User: The target is a bacterial four helix bundle protein.

Target sequence: MGNYLSFEETPVWKKAHALILDIYKFTSKFPKEEQFALTSQLRRAAVSIEANIAESFGRFHFPDRLNFFYHARGSLEETKSHLLLSKDLGYLNQEDFGRLRSSAEQIGMDLNRVIATTRSKKDEQ

Starting binder: DKDDEEKENAEFPRLFAEGLIALVDGDRKKVAKILKKLKKLAKHNKGMKKMVKLFEELIEADAQ

In silico complex, binder last:
């Protein structure tokens, strides 16, 4: 049926959305000097995870969907890198970093599952 | 009909993605324009209405 009806109900999308909201919450406390640097870059990387997931569901061809899932995984790795930098700069304590990293790792596992499923459906065509 | 529904179903996720990128780019005019389009597409679709609300939540979070 329609590509739209399910993407917001998928575990990977829900987890990405929750991570984004957490990132906005934590980055609102970052130094103002970071507003157009680390804060904006971290928010952009995180939002791009969700944007690429949504884009994949707007595509009919499985290779196209796969490419956007791969881009989402790349944005997830960029997000992890910015989170680590935020911790090392003292903007996130170890406990908050650990929770955010764990959330990102769970998204990664879900992404790998949807990639595998999508690749399997591509091969059946 | 069928073609219109398929076009709208493909358009909504793409437009939602574009809206997210416009938001983090700080393009307030484009965000407003896209939100208006998303609302029009969502008029008779509960799932799309839910997504519009989630986009509005992000707009509010970004405004702080």
């Amino acid at each position: 049926m329609g590509n739209y009806l399910s993407f917001e109900e998928t575990p990977v999308w829900k987890k990405a959305h929750a991570l984004i909201l957490d990132i906005y919450k934590f980055t609102s406390k970052f130094p103002k000097e970071e507003q157009f640097a680390l804060t904006s870059q971290l928010r952009r990387a995180a939002v791009s995870i969700e944007a690429n997931i949504a884009e994949s569901f707007g595509r009919f061809h499985f290779p196209d969907r796969l490419n956007f899932f791969y881009h989402a995984r790349g944005s997830l790795e960029e997000t992890k890198s910015h989170l680590l930098l935020s911790k090392d700069l003292g903007y996130l304590n170890q406990e908050d970093f650990g929770r955010l990293r764990s959330s990102a790792e769970q998204i990664g596992m879900d992404l790998n599952r949807v990639i595998a499923t999508t690749r399997s459906k591509k091969d059946e065509q | 009909d069928k073609d219109d529904e398929e076009k709208e179903n493909a358009e909504f996720p793409r437009l939602f993605a574009e809206g997210l990128i416009a938001l983090v780019d700080g393009d307030r005019k484009k965000v407003a324009k896209i939100l208006k389009k998303l609302k029009k597409l969502a008029k008779h679709n509960k799932g799309m209405k839910k997504m519009v609300k989630l986009f509005e939540e992000l707009i509010e979070a970004d405004a702080q």

All structures and binding effects here are computed predictions, not measurements.

Would the binder's A10L+L58Y variant be a stronger or a weaker candidate?

Advisor: Weaker, by prediction, so the starting design remains the incumbent. Binder Y58 keeps leucine's contacts with target H17 and I20 and adds hydrogen bonds to H17 and E50, while binder L10 presses closer to target G58. Elsewhere some contacts form, but packing against target W13 and Y24 is reduced. Those losses may outweigh the gains, though neither change can be blamed alone.

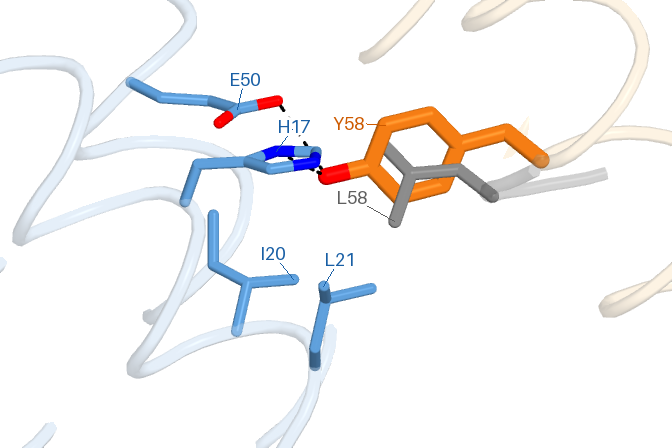
L58Y near target H17, I20 and E50, with the old side chain gray, the new one orange and target residues blue. Dashes in these pictures mark polar contacts in a single prediction; the text counts only contacts that most of the models share.

User: My colleague thinks M51K binds more poorly than the incumbent. Is that true?

Advisor: Yes, the predictions agree. In the binder's third helix, M51 rests against target F7, E8 and W13. Lysine makes a salt bridge with E8 but leaves W13, and other binder residues lose packing on target Y4. A charge pair seems a poor exchange for this hydrophobic cover.

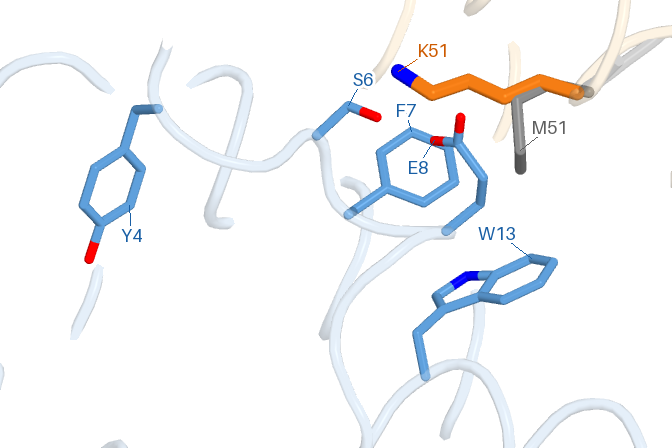
M51K beside target F7, E8 and W13.

User: Does L20E+D62Y gain or lose affinity?

Advisor: It is predicted to lose a great deal. Binder L20 lies against target V47, E50 and A51, and binder D62 hydrogen-bonds to target Y24. The variant cannot be placed reliably, so its contacts are unknown. Burying a glutamate beside the acidic E50 is a plausible cause, but D62Y may contribute.

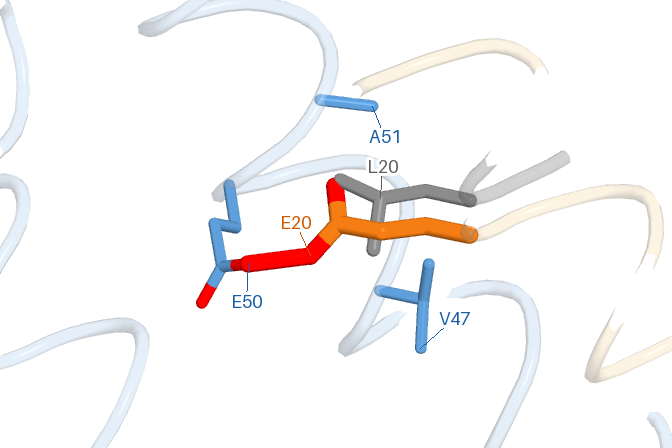
L20E with target V47, E50 and A51.

User: Sort F16Y+L20F: stronger binder, weaker binder or no change?

Advisor: A far weaker binder, as modelled. The incumbent's F16 touches target W13, one helical turn from binder L20. With both enlarged, no trustworthy arrangement of the complex emerges. Crowding at position 20 or an unsatisfied hydroxyl at 16 could be responsible.

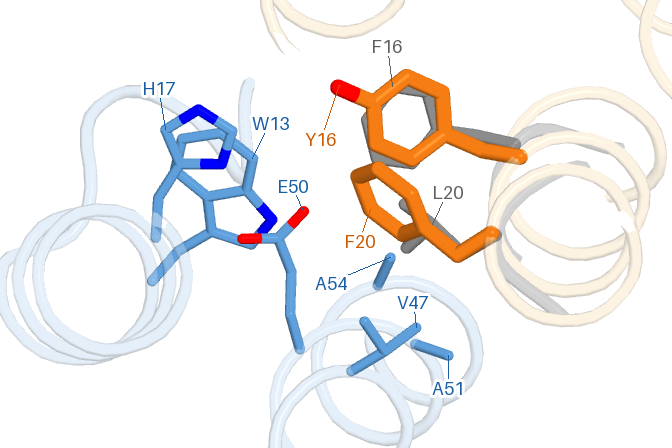
F16Y+L20F near target W13, V47, E50 and A51.

User: Would I21T+V24Q make a stronger or a weaker candidate?

Advisor: Weaker, the predictions suggest. Binder I21 originally covers target A51, and binder V24 covers target R44 and V47. The variant docks differently, with T21 hydrogen-bonding to target R44 and Q24 reaching target F36 and S40. Making both positions polar may remove the nonpolar fit that holds the first helix in place.

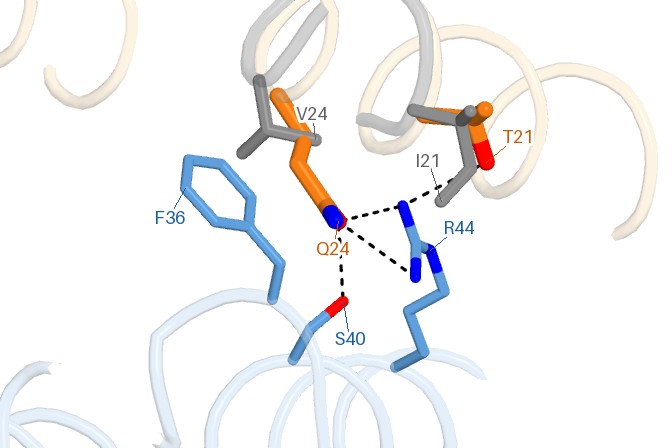
I21T+V24Q with target F36, S40 and R44, the old binder overlaid on the new pose.

User: Is my colleague correct that I21R binds more poorly?

Advisor: No, it is predicted to bind more strongly, and it becomes the incumbent. Binder R21 keeps isoleucine's contact with target A51 and adds a hydrogen bond to target N52 and a salt bridge with E55. Arginine appears to suit this spot because its hydrocarbon stem covers the alanine while its charged tip reaches polar partners.

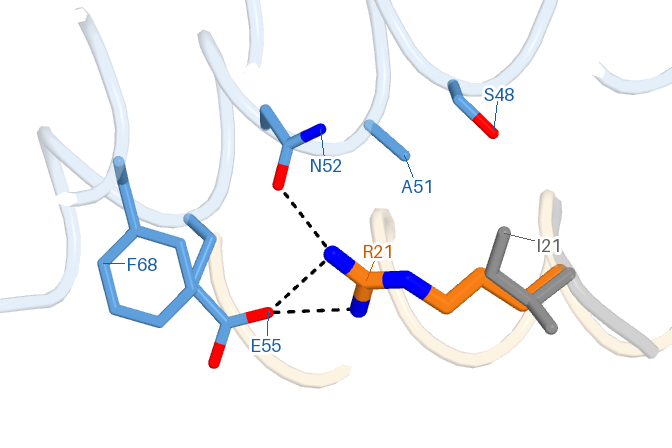
I21R among target A51, N52 and E55.

User: Explain whether adding E8A+L20F gains or loses affinity.

Advisor: Predicted affinity falls sharply. Binder E8 has no lasting target contact to give up, whereas L20 sits on target V47, E50 and A51. Again no dependable complex emerges. Both steps containing L20F end this way, suggesting that the ring fits poorly, although it has a companion change each time.

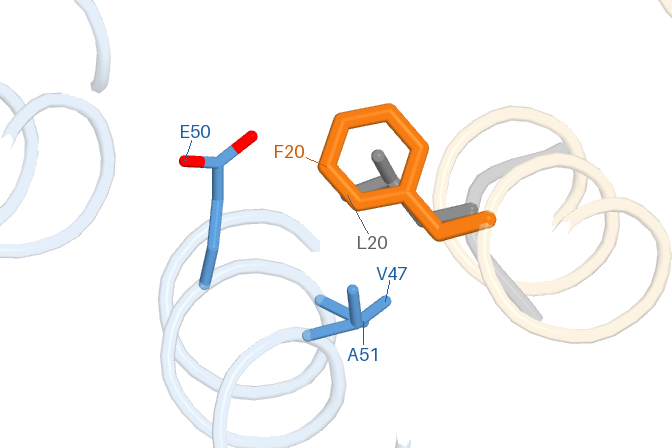
L20F against target V47, E50 and A51.

User: Which bin does A10S belong in: stronger, weaker or no change?

Advisor: No change in computed binding, so A10 stays. The binder's alanine only grazes target G58, while serine sits against it and hydrogen-bonds to its backbone. That bond may merely repay the cost of taking the hydroxyl out of water.

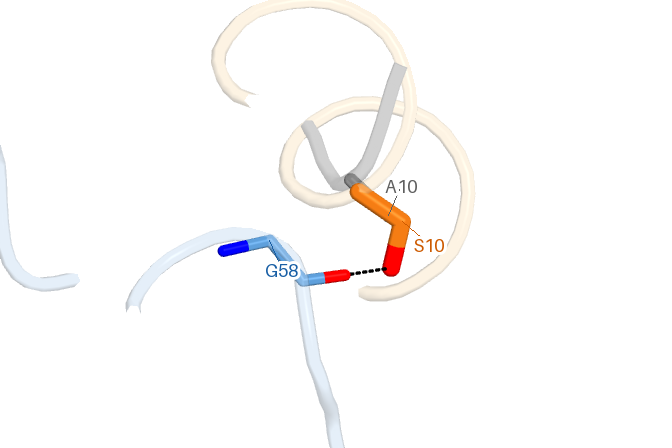
A10S next to target G58.

User: Is V24I+D25P a stronger or a weaker candidate?

Advisor: Much weaker, by prediction. Binder I24 still touches target R44 and V47, but the backbone hydrogen bond to R44 disappears, as does binder D25's salt bridge with it. Proline removes the charge and may distort this end of the helix, though its effect cannot be separated from isoleucine's.

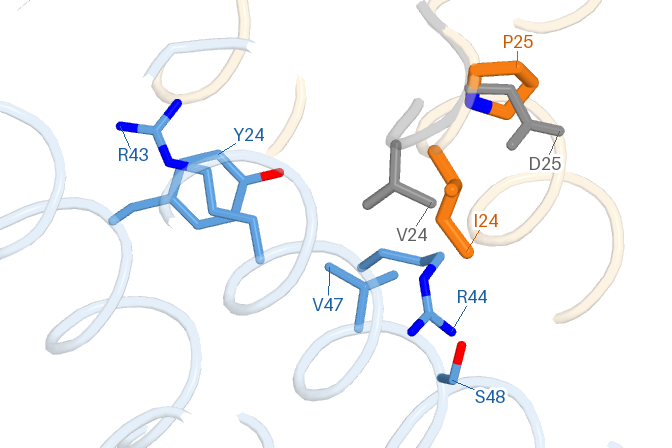
V24I+D25P near target R43, R44 and V47.

User: My colleague expects poorer binding from P13Q. What is your view?

Advisor: The predictions side with your colleague. Binder P13 nestles against target F7, F57 and G58, and glutamine retains only F57. Binder R14 is no longer near the like charge of target R59, but that apparently does not compensate. This aromatic patch probably prefers a nonpolar partner.

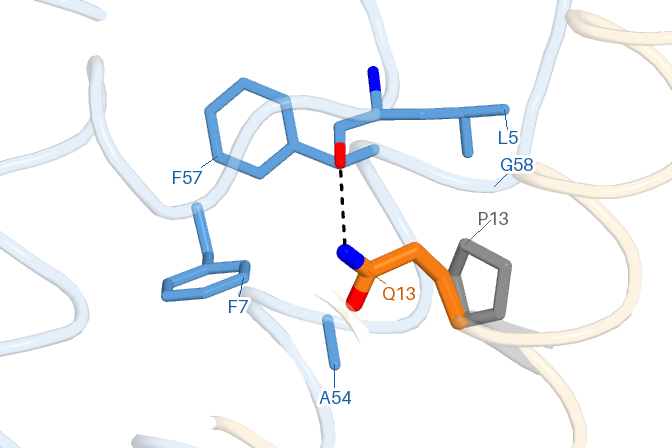
P13Q with target F7, F57 and G58.

User: Does affinity rise or fall with F16L+A61I?

Advisor: It is predicted to rise, and both changes join I21R in the incumbent. Binder A61 hardly reaches target Y24, whereas I61 lies against it. Binder L16 keeps phenylalanine's contact with target F7 but loses W13 in this model. Better cover of the tyrosine is a reasonable explanation, but the credit belongs to the pair.

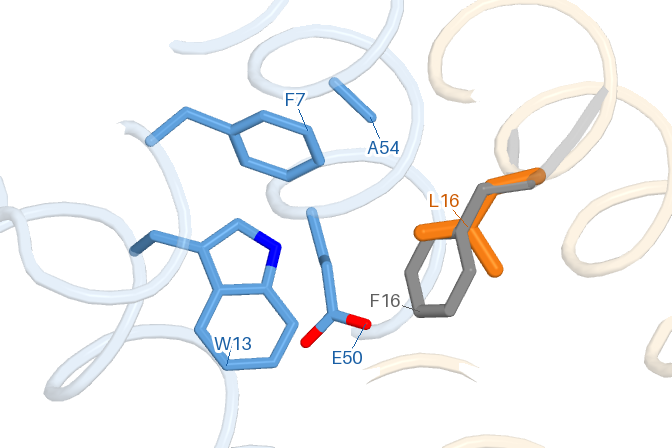
F16L beside target F7, W13 and A54.

User: Classify N9L+L54M as stronger, weaker or unchanged.

Advisor: Weaker in modelled binding. Binder position 9 makes no persistent target contact before or after, and M54 touches target W13 and H17 just as L54 does. The contacts do not explain the loss.

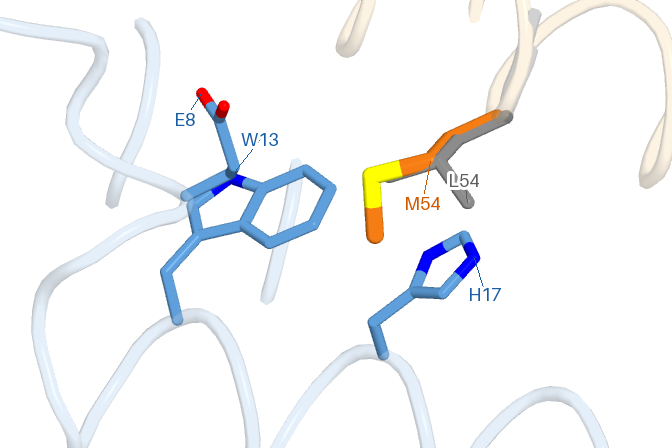
L54M near target E8, W13 and H17.

User: Would R21E+M48R bind more strongly or more weakly?

Advisor: More weakly, as computed. Binder E21 gives up arginine's contacts with target A51 and N52 and puts a negative charge beside E55. Binder R48 gains a salt bridge with target E8, where methionine has no steady partner, while binder K50 loses its bridge to target E9. Charge reversal at 21 is the likeliest cause, consistent with the benefit of I21R alone.

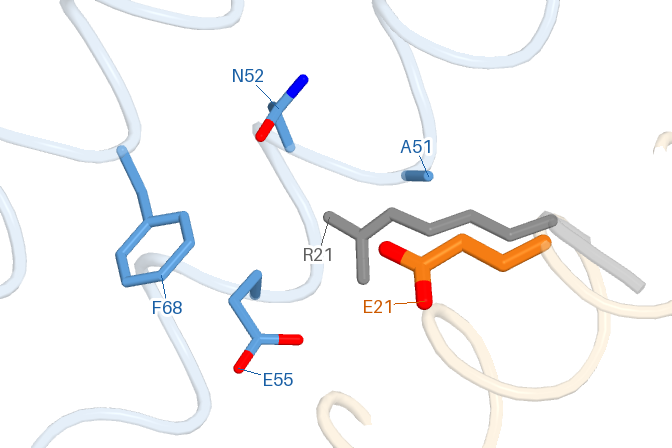
R21E facing target A51, N52 and E55.

User: Does P13F+D62H bind more poorly, as my colleague suspects?

Advisor: No, predicted binding strengthens, and both changes are carried forward. Binder F13 keeps target F57 and trades F7 and G58 for A54. Binder H62 preserves aspartate's hydrogen bond and packing with target Y24, and binder A17 also gains target A54. A broad nonpolar ring may suit this patch, but the step does not isolate it.

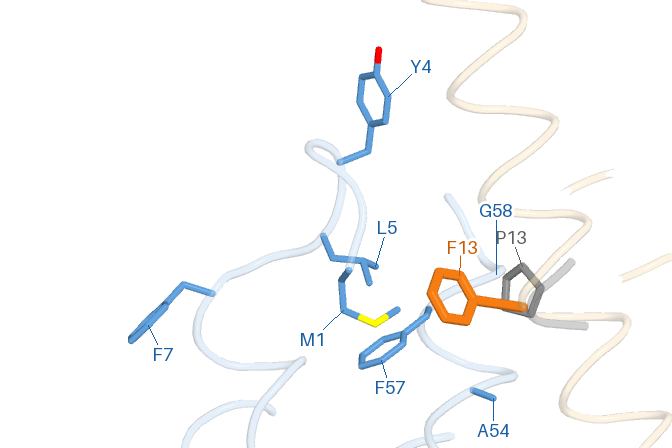
P13F among target F7, A54, F57 and G58.

User: Does L16M gain or lose affinity?

Advisor: Neither; predicted affinity is conserved, and L16 stays. In the current incumbent it touches target W13 and A54, while methionine touches only A54. The position seems to tolerate either medium-sized hydrophobic residue.

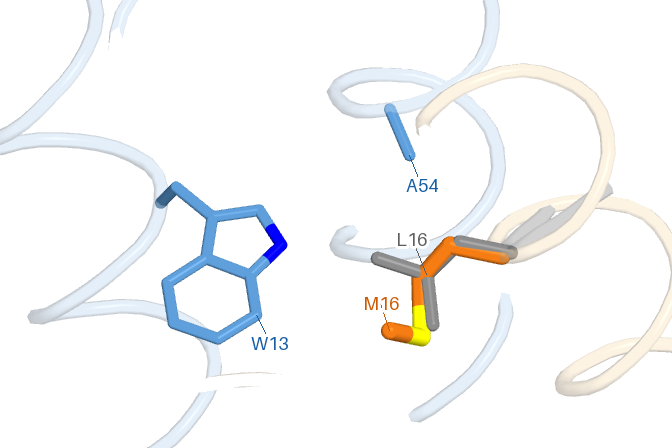
L16M with target W13 and A54.

User: Where does V24T+G47M fall: stronger, weaker or no change?

Advisor: No appreciable change is predicted, so neither is kept. Binder T24, shaped much like valine, retains the backbone hydrogen bond to target R44 and the packing on R44 and V47. Binder M47 reaches target L5, which glycine does not, but binder R14 loses its hold on target G58. The gains and losses may cancel.

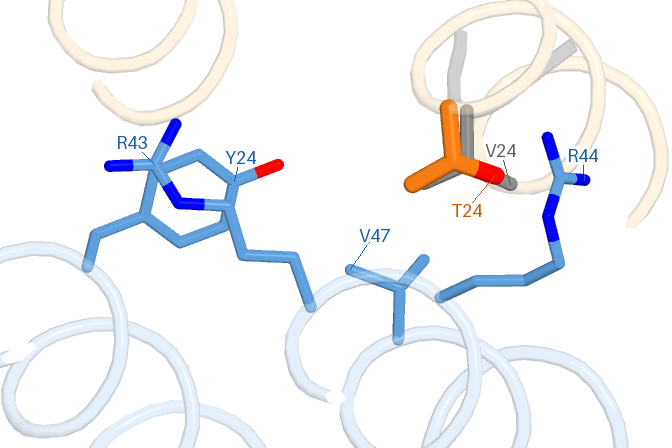
V24T beside target R44 and V47.

User: Would E6D be a stronger or a weaker candidate?

Advisor: Neither; it is modelled as equivalent, and E6 remains. Either acidic binder residue leans on target F60, and binder K7 joins that contact in the variant. Shortening the side chain seems to matter little here.

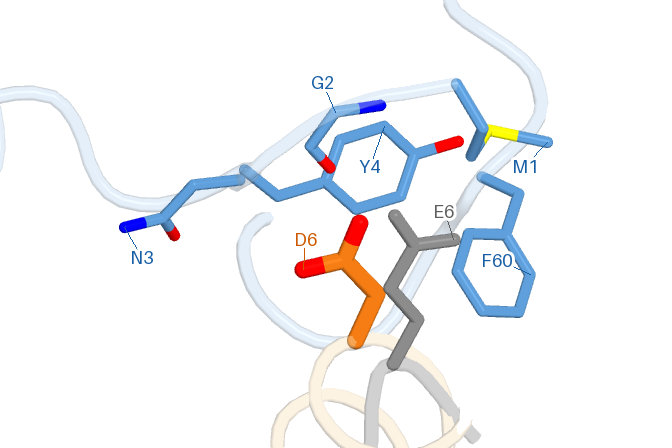
E6D near target Y4 and F60.

User: My colleague believes A17G+M48L binds more poorly. Do you agree?

Advisor: No, computed binding is comparable, and the incumbent stands. Binder A17 fits against target A51, A54 and E55, which glycine only brushes. Binder position 48 has no stable target contact with either side chain. The contacts do not show why the looser packing is tolerated.

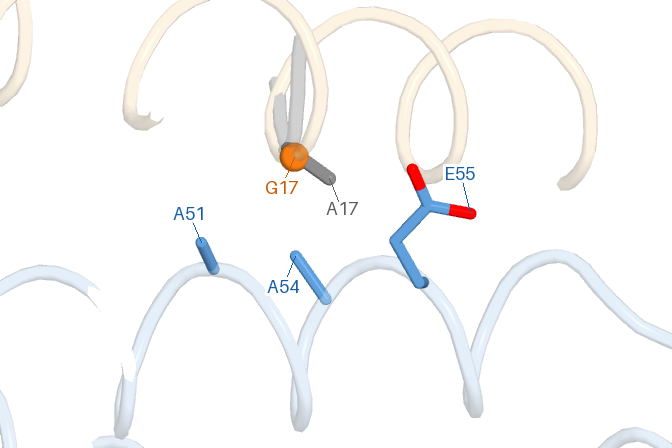
A17G opposite target A51, A54 and E55.

User: Explain whether E5I+V24Y gains or loses affinity.

Advisor: It loses predicted affinity. Binder position 5 makes no regular target contact either way. The binder's new Y24 covers target R44 and V47 and extends to S48, but lacks valine's backbone hydrogen bond to R44. The bulky ring may push the backbone away, though E5I could also play a part.

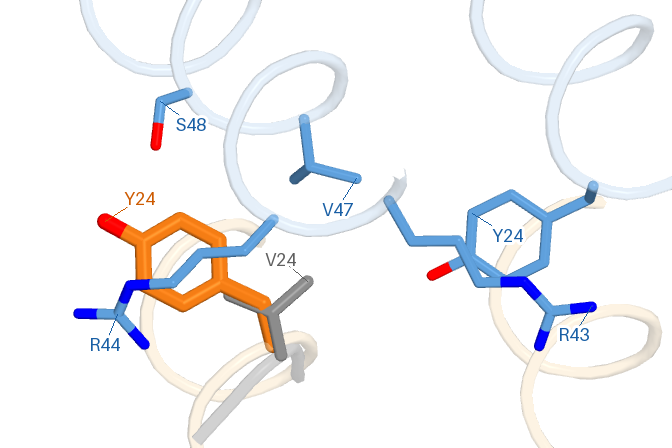
Binder V24Y near target R44, V47 and S48.

User: Which design is best overall?

Advisor: The incumbent carrying P13F+F16L+I21R+A61I+D62H, which is predicted to bind far better than the starting design.

Final binder: DKDDEEKENAEFFRLLAEGLRALVDGDRKKVAKILKKLKKLAKHNKGMKKMVKLFEELIEIHAQ

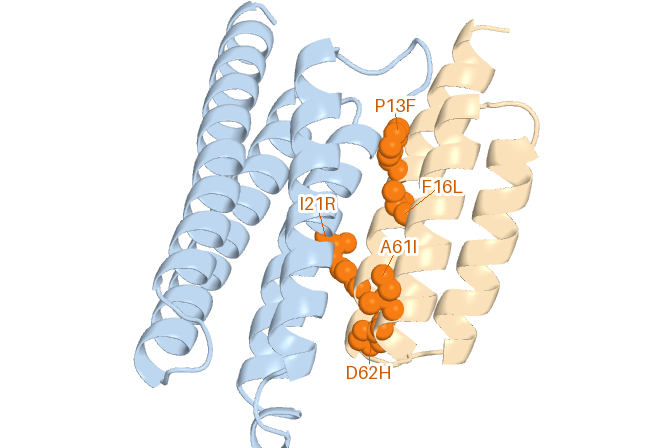
The whole final complex, with the target pale blue, the binder pale orange and side chains that differ from the start as orange spheres.

User: What does this target want from a binder?

Advisor: The predictions favor a nonpolar face on the binder's first helix, with F13 on target A54 and F57, leucine or methionine at 16, a small residue at 17, and L20 on target V47, E50 and A51. Polar contacts border that face: binder R21 pairs with target N52 and E55, while binder D25 and the backbone of a compact valine or threonine at 24 hold target R44.

On the third helix, they favor M51 and L54 against target W13, L58 against target I20 and Y24, and hydrophobic I61 with hydrogen-bonding H62 on that same tyrosine.

They argue against glutamine at binder position 13 and lysine at 51. Paired changes also suggest avoiding an acid or an aromatic ring at 20, an acid at 21, and anything that breaks the hold on target R44. An extra hydrogen bond or salt bridge is not enough in itself; the clearest predicted benefit from such bonds comes when the side chain also keeps its packing, as R21 does.